# Reshaping a nanobody against a LuxR-related regulator from Priestia

The target is a LuxR C-terminal-related transcriptional regulator from Priestia, possibly just one domain of it: MDQTEKLLIGIENVLSIASELVDEVSRLKDVEEECRILKEKLFLKQFSKAEKEVFALALDGHSISEMQEILYKAKDTIKMQRRSILQKLNASSMSEAVQQFKNIS

The starting binder is a nanobody (VHH) of 117 residues: EVQLVESGGGLVQPGGSLRLSCVGSGRTLRNYSVGWYRQAPGQEPEFLARITTAGFEMYADSVKGRFTISRDLAKSTVYLQMDYLKPEDTAVYYCNARPSGSSGAAWGQGTQVTVSS

Predicted starting complex, target first:
Amino acid sequence: MDQTEKLLIGIENVLSIASELVDEVSRLKDVEEECRILKEKLFLKQFSKAEKEVFALALDGHSISEMQEILYKAKDTIKMQRRSILQKLNASSMSEAVQQFKNIS
Amino acid sequence: EVQLVESGGGLVQPGGSLRLSCVGSGRTLRNYSVGWYRQAPGQEPEFLARITTAGFEMYADSVKGRFTISRDLAKSTVYLQMDYLKPEDTAVYYCNARPSGSSGAAWGQGTQVTVSS
Repeated sequence: MDQTEKLLIGIENVLSIASELVDEVSRLKDVEEECRILKEKLFLKQFSKAEKEVFALALDGHSISEMQEILYKAKDTIKMQRRSILQKLNASSMSEAVQQFKNIS
Repeated sequence: EVQLVESGGGLVQPGGSLRLSCVGSGRTLRNYSVGWYRQAPGQEPEFLARITTAGFEMYADSVKGRFTISRDLAKSTVYLQMDYLKPEDTAVYYCNARPSGSSGAAWGQGTQVTVSS
């Protein structure tokens, strides 16, 4: 086996390693996305069904008056759900609570 | 301004299924939260289901497990799959779209669903 053939084998090995690295980067991106989804699910798991609904509408930028119209619930009921969300998150406002969720991603 | 048209209503026997469609025109539904409501004669309107702009689904307790909301943004359409229909589900069904962070809402004209033996 001459020096040219040994060099070509070496080049093939480098290209194989590069291909494996590209595959690993792709796999890590998939893992990152799965991790983000799980973190979001865990964040929301602390909320009741009613609290999740209020929080989802807050993420869409809806006011309490709009949430009342959307869900056909009394304003005081929605305010109670908001208070519970804020207490669970140790947040002082829904804007802060929404930001905590957005910071997961 | 988005305009909405409901379709897929009709007469069905108890236990049957229907799929309602809400087609948006003039605007993509991508930035709209879309919900389904119904109203029987002499009754107040009832919230059924909503899908937010991020795709979060919510359901009234009365229909959870029987109704499924979904969307196809490429077709500018939101669906309500209704299974195990009961006579109490008889009503006019309306879809409603709200832009994110806006108080305005667009309503469809409604589609009649009748569940009768």

The site is mostly helical and includes the target's acidic Asp60 and the loop residues Gly61 and His62. The nanobody's CDR2 covers target Leu44, Glu53, Ala56, Leu57 and Asp60, while CDR3 reaches Asp60, His62, Glu66 and Glu69. Framework residues Tyr37, Pro45 and Phe47 meet the target's Ile70 to Tyr72 stretch.

All structures here are modeled, so every effect on binding is a prediction, not a measurement. Numbering runs sequentially along each chain, without an antibody scheme. Each round mutates the baseline, the best nanobody so far.

## Round 1: Thr52Tyr and Pro99Ser

Thr52Tyr in CDR2 with Pro99Ser in CDR3 is predicted to impair binding severely. Thr52 sits against target Ala56 and Asp60, and Pro99 only grazes target His62. The variant has no reliable docked model. Tyrosine may be too bulky, or serine may loosen the loop, but the two cannot be separated.

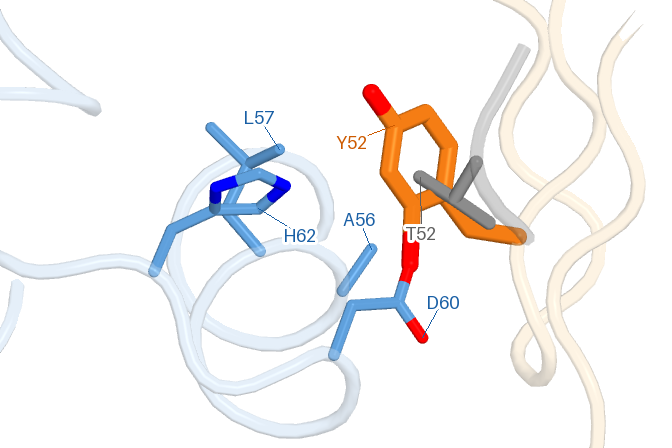
Thr52Tyr near target Ala56, Leu57, Asp60 and His62, with the old side chain gray, the new one orange and target residues blue. Here and below, any dashes link polar atoms that lie close in one sampled model; the text follows the consensus of the predictions, so the two can differ.

## Round 2: Arg98Met and Gly101Leu

These CDR3 mutations, Arg98Met and Gly101Leu, rank far lower, and again no convincing complex forms. In the baseline, Arg98 lies on target His62 and Ile70 and makes a salt bridge with Glu69, which methionine cannot do. Gly101 hydrogen-bonds backbone to backbone with target Asp60, a close approach that leucine might obstruct.

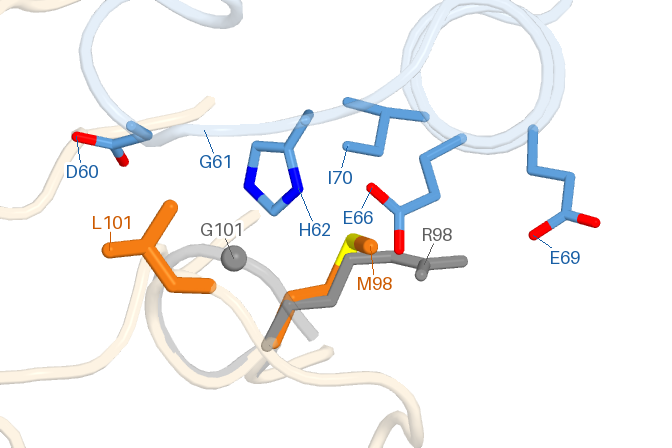
Arg98Met and Gly101Leu laid onto the earlier pose, near target Asp60, His62, Glu66 and Glu69.

## Round 3: Tyr59His and Ser100Arg

Tyr59His in CDR2 with Ser100Arg in CDR3 is predicted to improve binding, and both enter the baseline. His59 keeps the tyrosine's backbone hydrogen bond to target Lys49. Ser100 bonds to the backbone of target Asp60, whereas Arg100 bonds to that of Leu59, rests against Asp60 and forms a salt bridge with it. Charge pairing is a plausible reason for the gain, though neither mutation is tested alone.

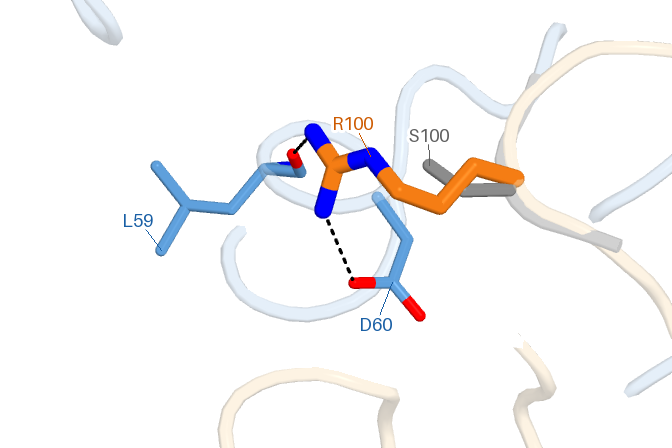
Ser100Arg beside target Leu59 and Asp60.

## Round 4: Thr52Val

Thr52Val ranks lower than the baseline. Valine has nearly threonine's shape, with a methyl in place of the hydroxyl, and touches the same target residues, Ala56 and Asp60. The contacts do not explain the drop.

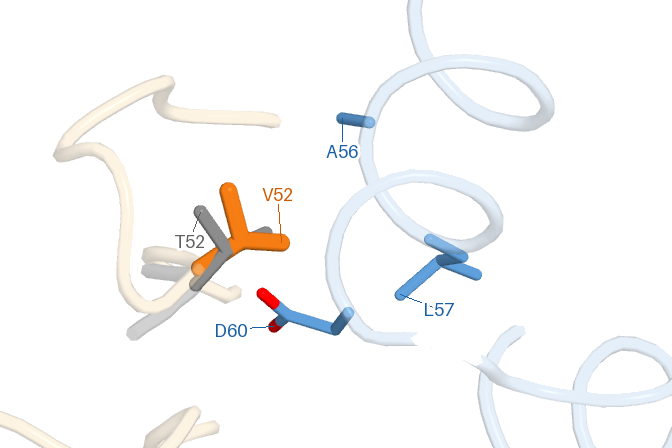
Thr52Val beside target Ala56, Leu57 and Asp60.

## Round 5: Arg98Lys

Arg98Lys is predicted to impair binding heavily. Lysine keeps the charge but lies on target Gly61 and His62, giving up the Glu69 salt bridge and the Ile70 contact. The nanobody shifts: its Tyr37 and Pro45 leave target Tyr72, and Tyr37 loses its hydrogen bond to the Ile70 backbone. Its Ser33 now meets target Asp60 and His62, and its Phe47 meets Glu69. The starting pose may depend on arginine's longer reach.

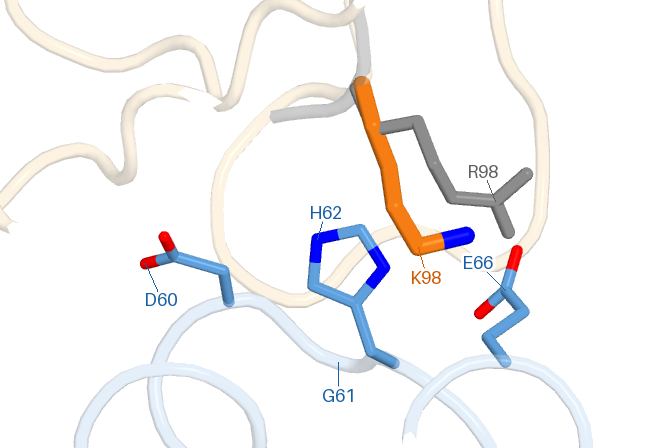
Arg98Lys near target Asp60, Gly61, His62 and Glu66, with the old binder laid onto the new pose.

## Round 6: Arg98Lys and Pro99Arg

Pairing Arg98Lys with Pro99Arg also ranks far lower. Lys98 rests on target Asp60 and Gly61 with no salt bridge, and Arg99 merely brushes Asp60, much as proline brushes His62. The pose shifts with the same gains and losses as in round 5, so the added charge offers no rescue.

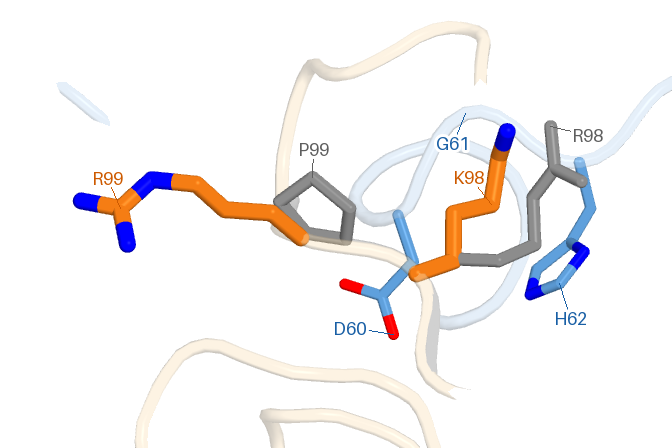
Arg98Lys and Pro99Arg near target Asp60, Gly61 and His62, with the old binder laid onto the new pose.

## Round 7: Ser33Ala

In CDR1, Ser33Ala is predicted to impair binding sharply, leaving no dependable pose. Ser33 has only a glancing contact with target Asp60, too little to account for this. Its hydroxyl may support the neighboring loops.

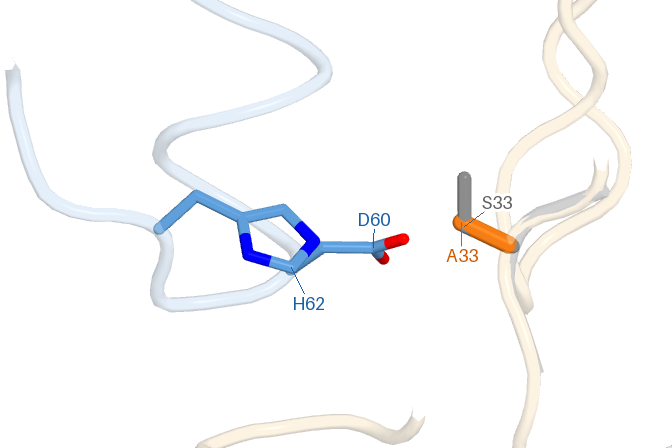
Ser33Ala laid onto the earlier pose, near target Asp60 and His62.

## Round 8: Ala54Leu

Ala54Leu in CDR2 ranks higher and joins the baseline. Alanine hardly reaches target Asp60, but leucine settles against Ala56, Leu59 and Phe101. Covering this hydrophobic patch probably drives the gain.

The pose also moves, and the nanobody's Tyr37 and Pro45 let go of the target's Ile70 backbone and Tyr72. Its Ser33 now presses on target Asp60, and its Arg30 gains a salt bridge with target Glu33, though close to the like charge of Arg36. The same framework contacts disappear in round 5, so their loss alone does not decide the outcome.

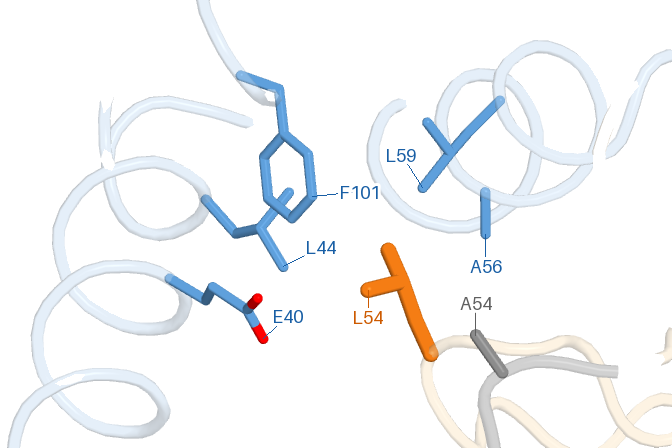
Ala54Leu among target Glu40, Leu44, Ala56, Leu59 and Phe101.

## Round 9: Thr53Ser

Thr53Ser in CDR2 leaves the ranking about level, and the baseline stands. Serine keeps both the backbone and side-chain hydrogen bonds to target Asp60 but loses threonine's packing there. The nanobody's Arg100 loses its salt bridge, and its Gly101 switches backbone partner from target Asp60 to Leu59. The hydroxyl seems to matter more than the methyl.

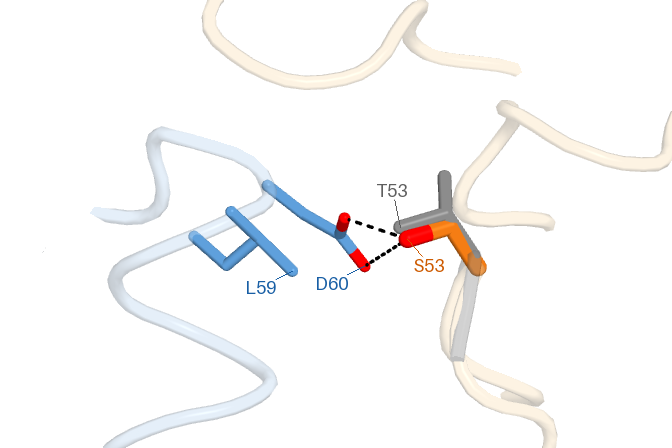
Thr53Ser beside target Leu59 and Asp60.

## Round 10: Ser33Val and Arg100Ser

Together, Ser33Val and Arg100Ser are predicted to impair binding greatly, and no trustworthy pose emerges. In this baseline Ser33 touches target Asp60 and hydrogen-bonds to His62, while Arg100 lies on target Leu59 and pairs with Asp60. Valine lacks the hydroxyl and serine lacks the charge. Either could contribute, although round 7 makes position 33 a suspect.

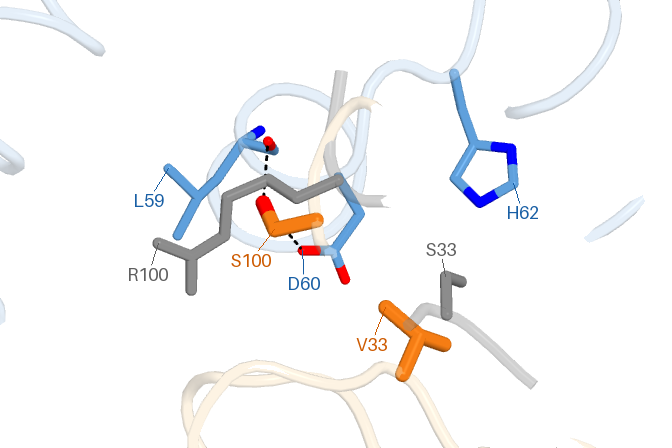
Ser33Val and Arg100Ser near target Leu59, Asp60 and His62.

## Round 11: Phe56Ile and Arg98Lys

Phe56Ile in CDR2 with Arg98Lys ranks about the same and is not kept. The nanobody's Phe56 spans target Leu44, Lys52, Glu53 and Ala56. Isoleucine holds only Lys52 and Ala56, but its neighbor Leu54 picks up target Leu44.

In the shifted pose, Arg98 hydrogen-bonds to target His62 and the Gly61 backbone and forms a salt bridge with Glu66. Lysine simply rests on Gly61 and His62. Its tolerance here, unlike in round 5, may reflect anchoring by Leu54 or an effect of Ile56.

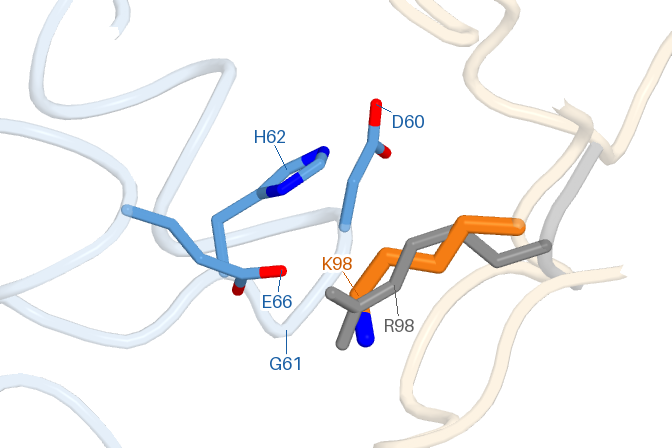
Arg98Lys beside target Asp60, Gly61, His62 and Glu66.

## Round 12: Pro99Arg

Predicted binding is essentially unchanged by Pro99Arg, so proline stays. Both side chains only skim target Asp60, and the new charge finds no partner.

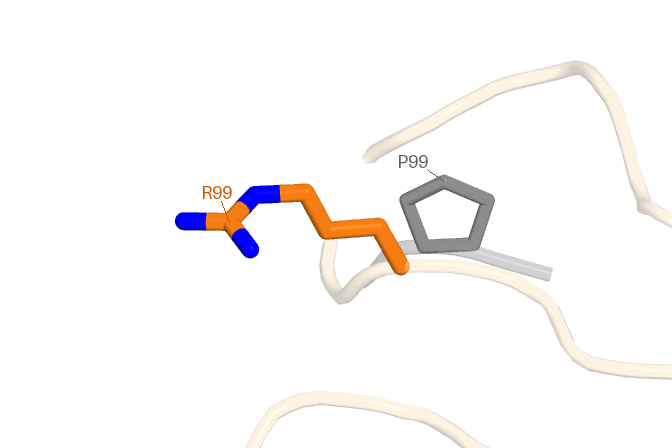
Pro99Arg, with no target residue close enough to be drawn.

## Round 13: Thr52Val

On this baseline, Thr52Val ranks roughly equal and is not adopted. Threonine touches target Ala56, and valine adds Leu57. The position no longer packs against Asp60, which may explain why a nonpolar side chain costs less than in round 4.

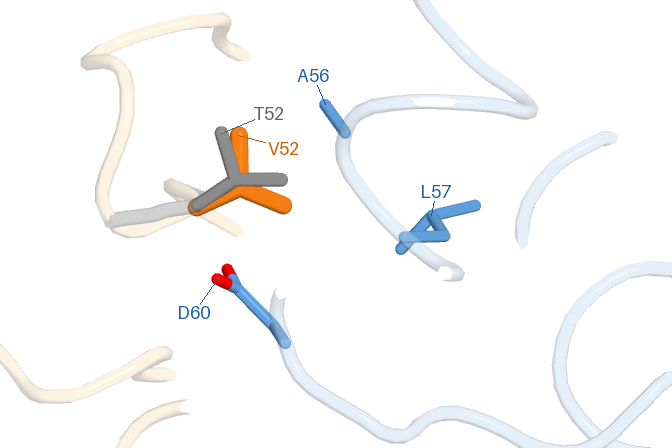
Thr52Val near target Ala56, Leu57 and Asp60.

## Round 14: Thr52Val and Leu54Ile

Combining Thr52Val with Leu54Ile is predicted to impair binding substantially. Ile54 still meets target Ala56, Leu59 and Phe101, but Val52 is left in marginal contact with Ala56, Leu57 and Asp60, and the nanobody's Met58 loses target Leu71. Since Thr52Val alone is neutral here, isoleucine or the combination is the likely cause. Branching next to the backbone may seat CDR2 less well.

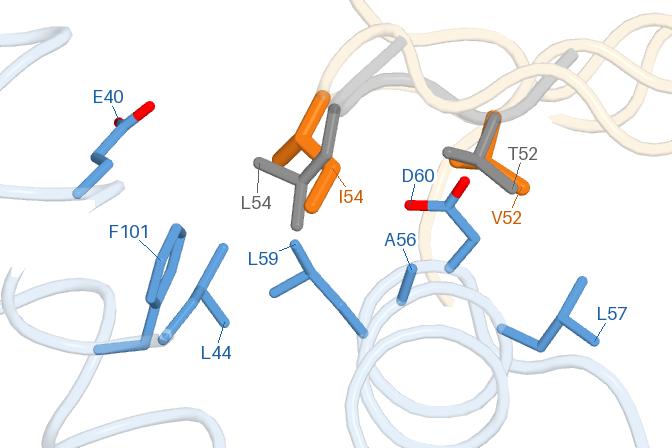
Thr52Val and Leu54Ile near target Ala56, Leu57, Leu59, Asp60 and Phe101.

## Round 15: Thr52Val and Thr53Ser

Thr52Val plus Thr53Ser ranks alongside the baseline without replacing it. As in the single mutants, Val52 adds target Leu57, and Ser53 keeps its hydrogen bonds to Asp60 while losing the packing. The nanobody's Gly101 again moves its backbone bond to target Leu59.

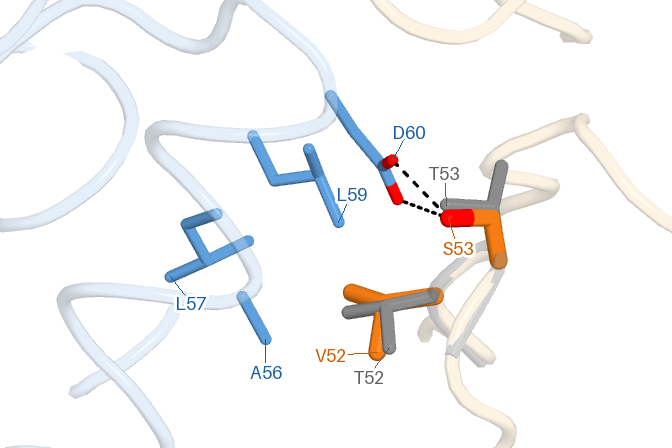
Thr52Val and Thr53Ser beside target Ala56, Leu57, Leu59 and Asp60.

## Round 16: Leu54Ser and Pro99Arg

With Leu54Ser and Pro99Arg, the design ranks far lower. Ser54 abandons the hydrophobic patch and scarcely reaches target Asp60, while Arg99 grazes His62. The nanobody slips back toward its starting pose, regaining the Tyr37 and Pro45 contacts and losing both the Arg30 salt bridge and Ser33's packing on target Asp60. Pro99Arg alone is neutral, which points to the loss of leucine.

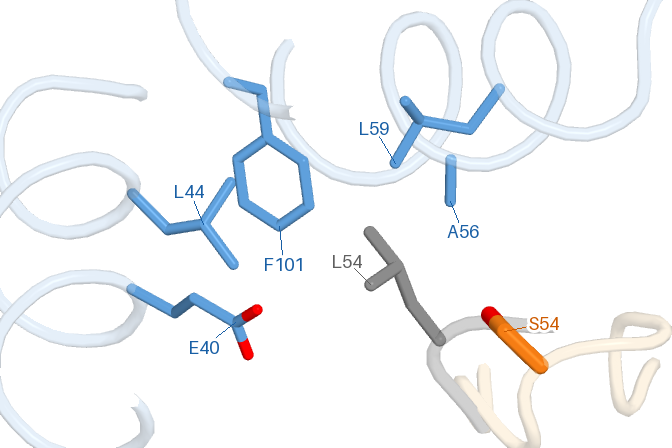
Leu54Ser among target Glu40, Leu44, Ala56, Leu59 and Phe101.

## Round 17: Arg98Tyr

Arg98Tyr is predicted to impair binding severely. Arginine's hydrogen bonds to target Gly61 and His62 and its salt bridge with Glu66 all vanish, and tyrosine only brushes Asp60. A rigid, uncharged ring appears to suit this polar spot poorly.

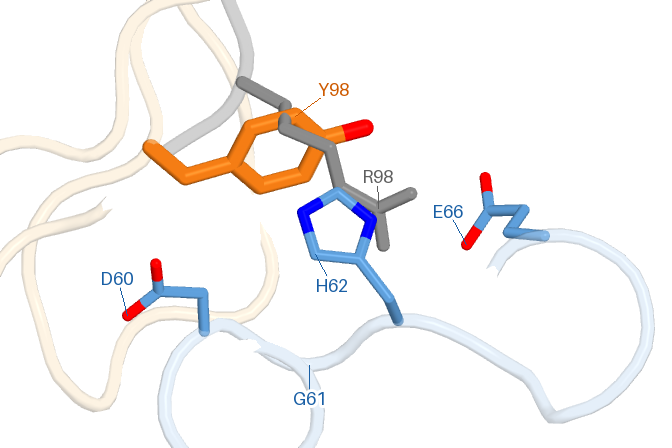
Arg98Tyr near target Asp60, Gly61, His62 and Glu66.

## The final design

The best design comes from round 8 and carries Ala54Leu, Tyr59His and Ser100Arg. It ranks far higher than the start, and its interface is modeled with confidence.

Its sequence is: EVQLVESGGGLVQPGGSLRLSCVGSGRTLRNYSVGWYRQAPGQEPEFLARITTLGFEMHADSVKGRFTISRDLAKSTVYLQMDYLKPEDTAVYYCNARPRGSSGAAWGQGTQVTVSS

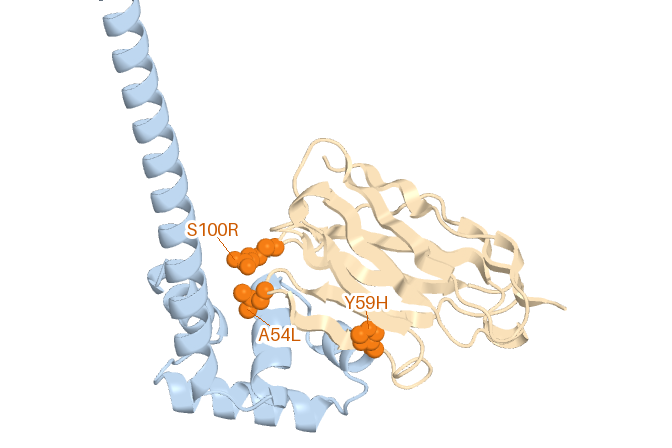
The final complex, with the target pale blue, the binder pale orange and side chains that differ from the start as orange spheres.

## What this target wants

The predictions favor a binder that surrounds target Asp60 with polar partners. Here these are a small hydroxyl side chain at 53, the backbone of Gly101, and Arg100, although that salt bridge can be lost at little cost. Ser33 lies against target Asp60 and bonds to His62, and both designs with a nonpolar residue in its place lose their pose.

The target's Ala56, Leu59 and Phe101 patch favors leucine at binder position 54, over alanine and apparently over serine or isoleucine. Binder Phe56 and Met58 extend the nonpolar surface across target Leu44, Leu57, Ile70 and Leu71. At binder position 98, arginine best suits target Gly61, His62 and Glu66, with lysine tolerated only alongside Leu54 and Ile56.

The models argue against uncharged residues at 98 and give no reward for extra charge at 99. Position 52 is safest kept small, with threonine suiting both poses.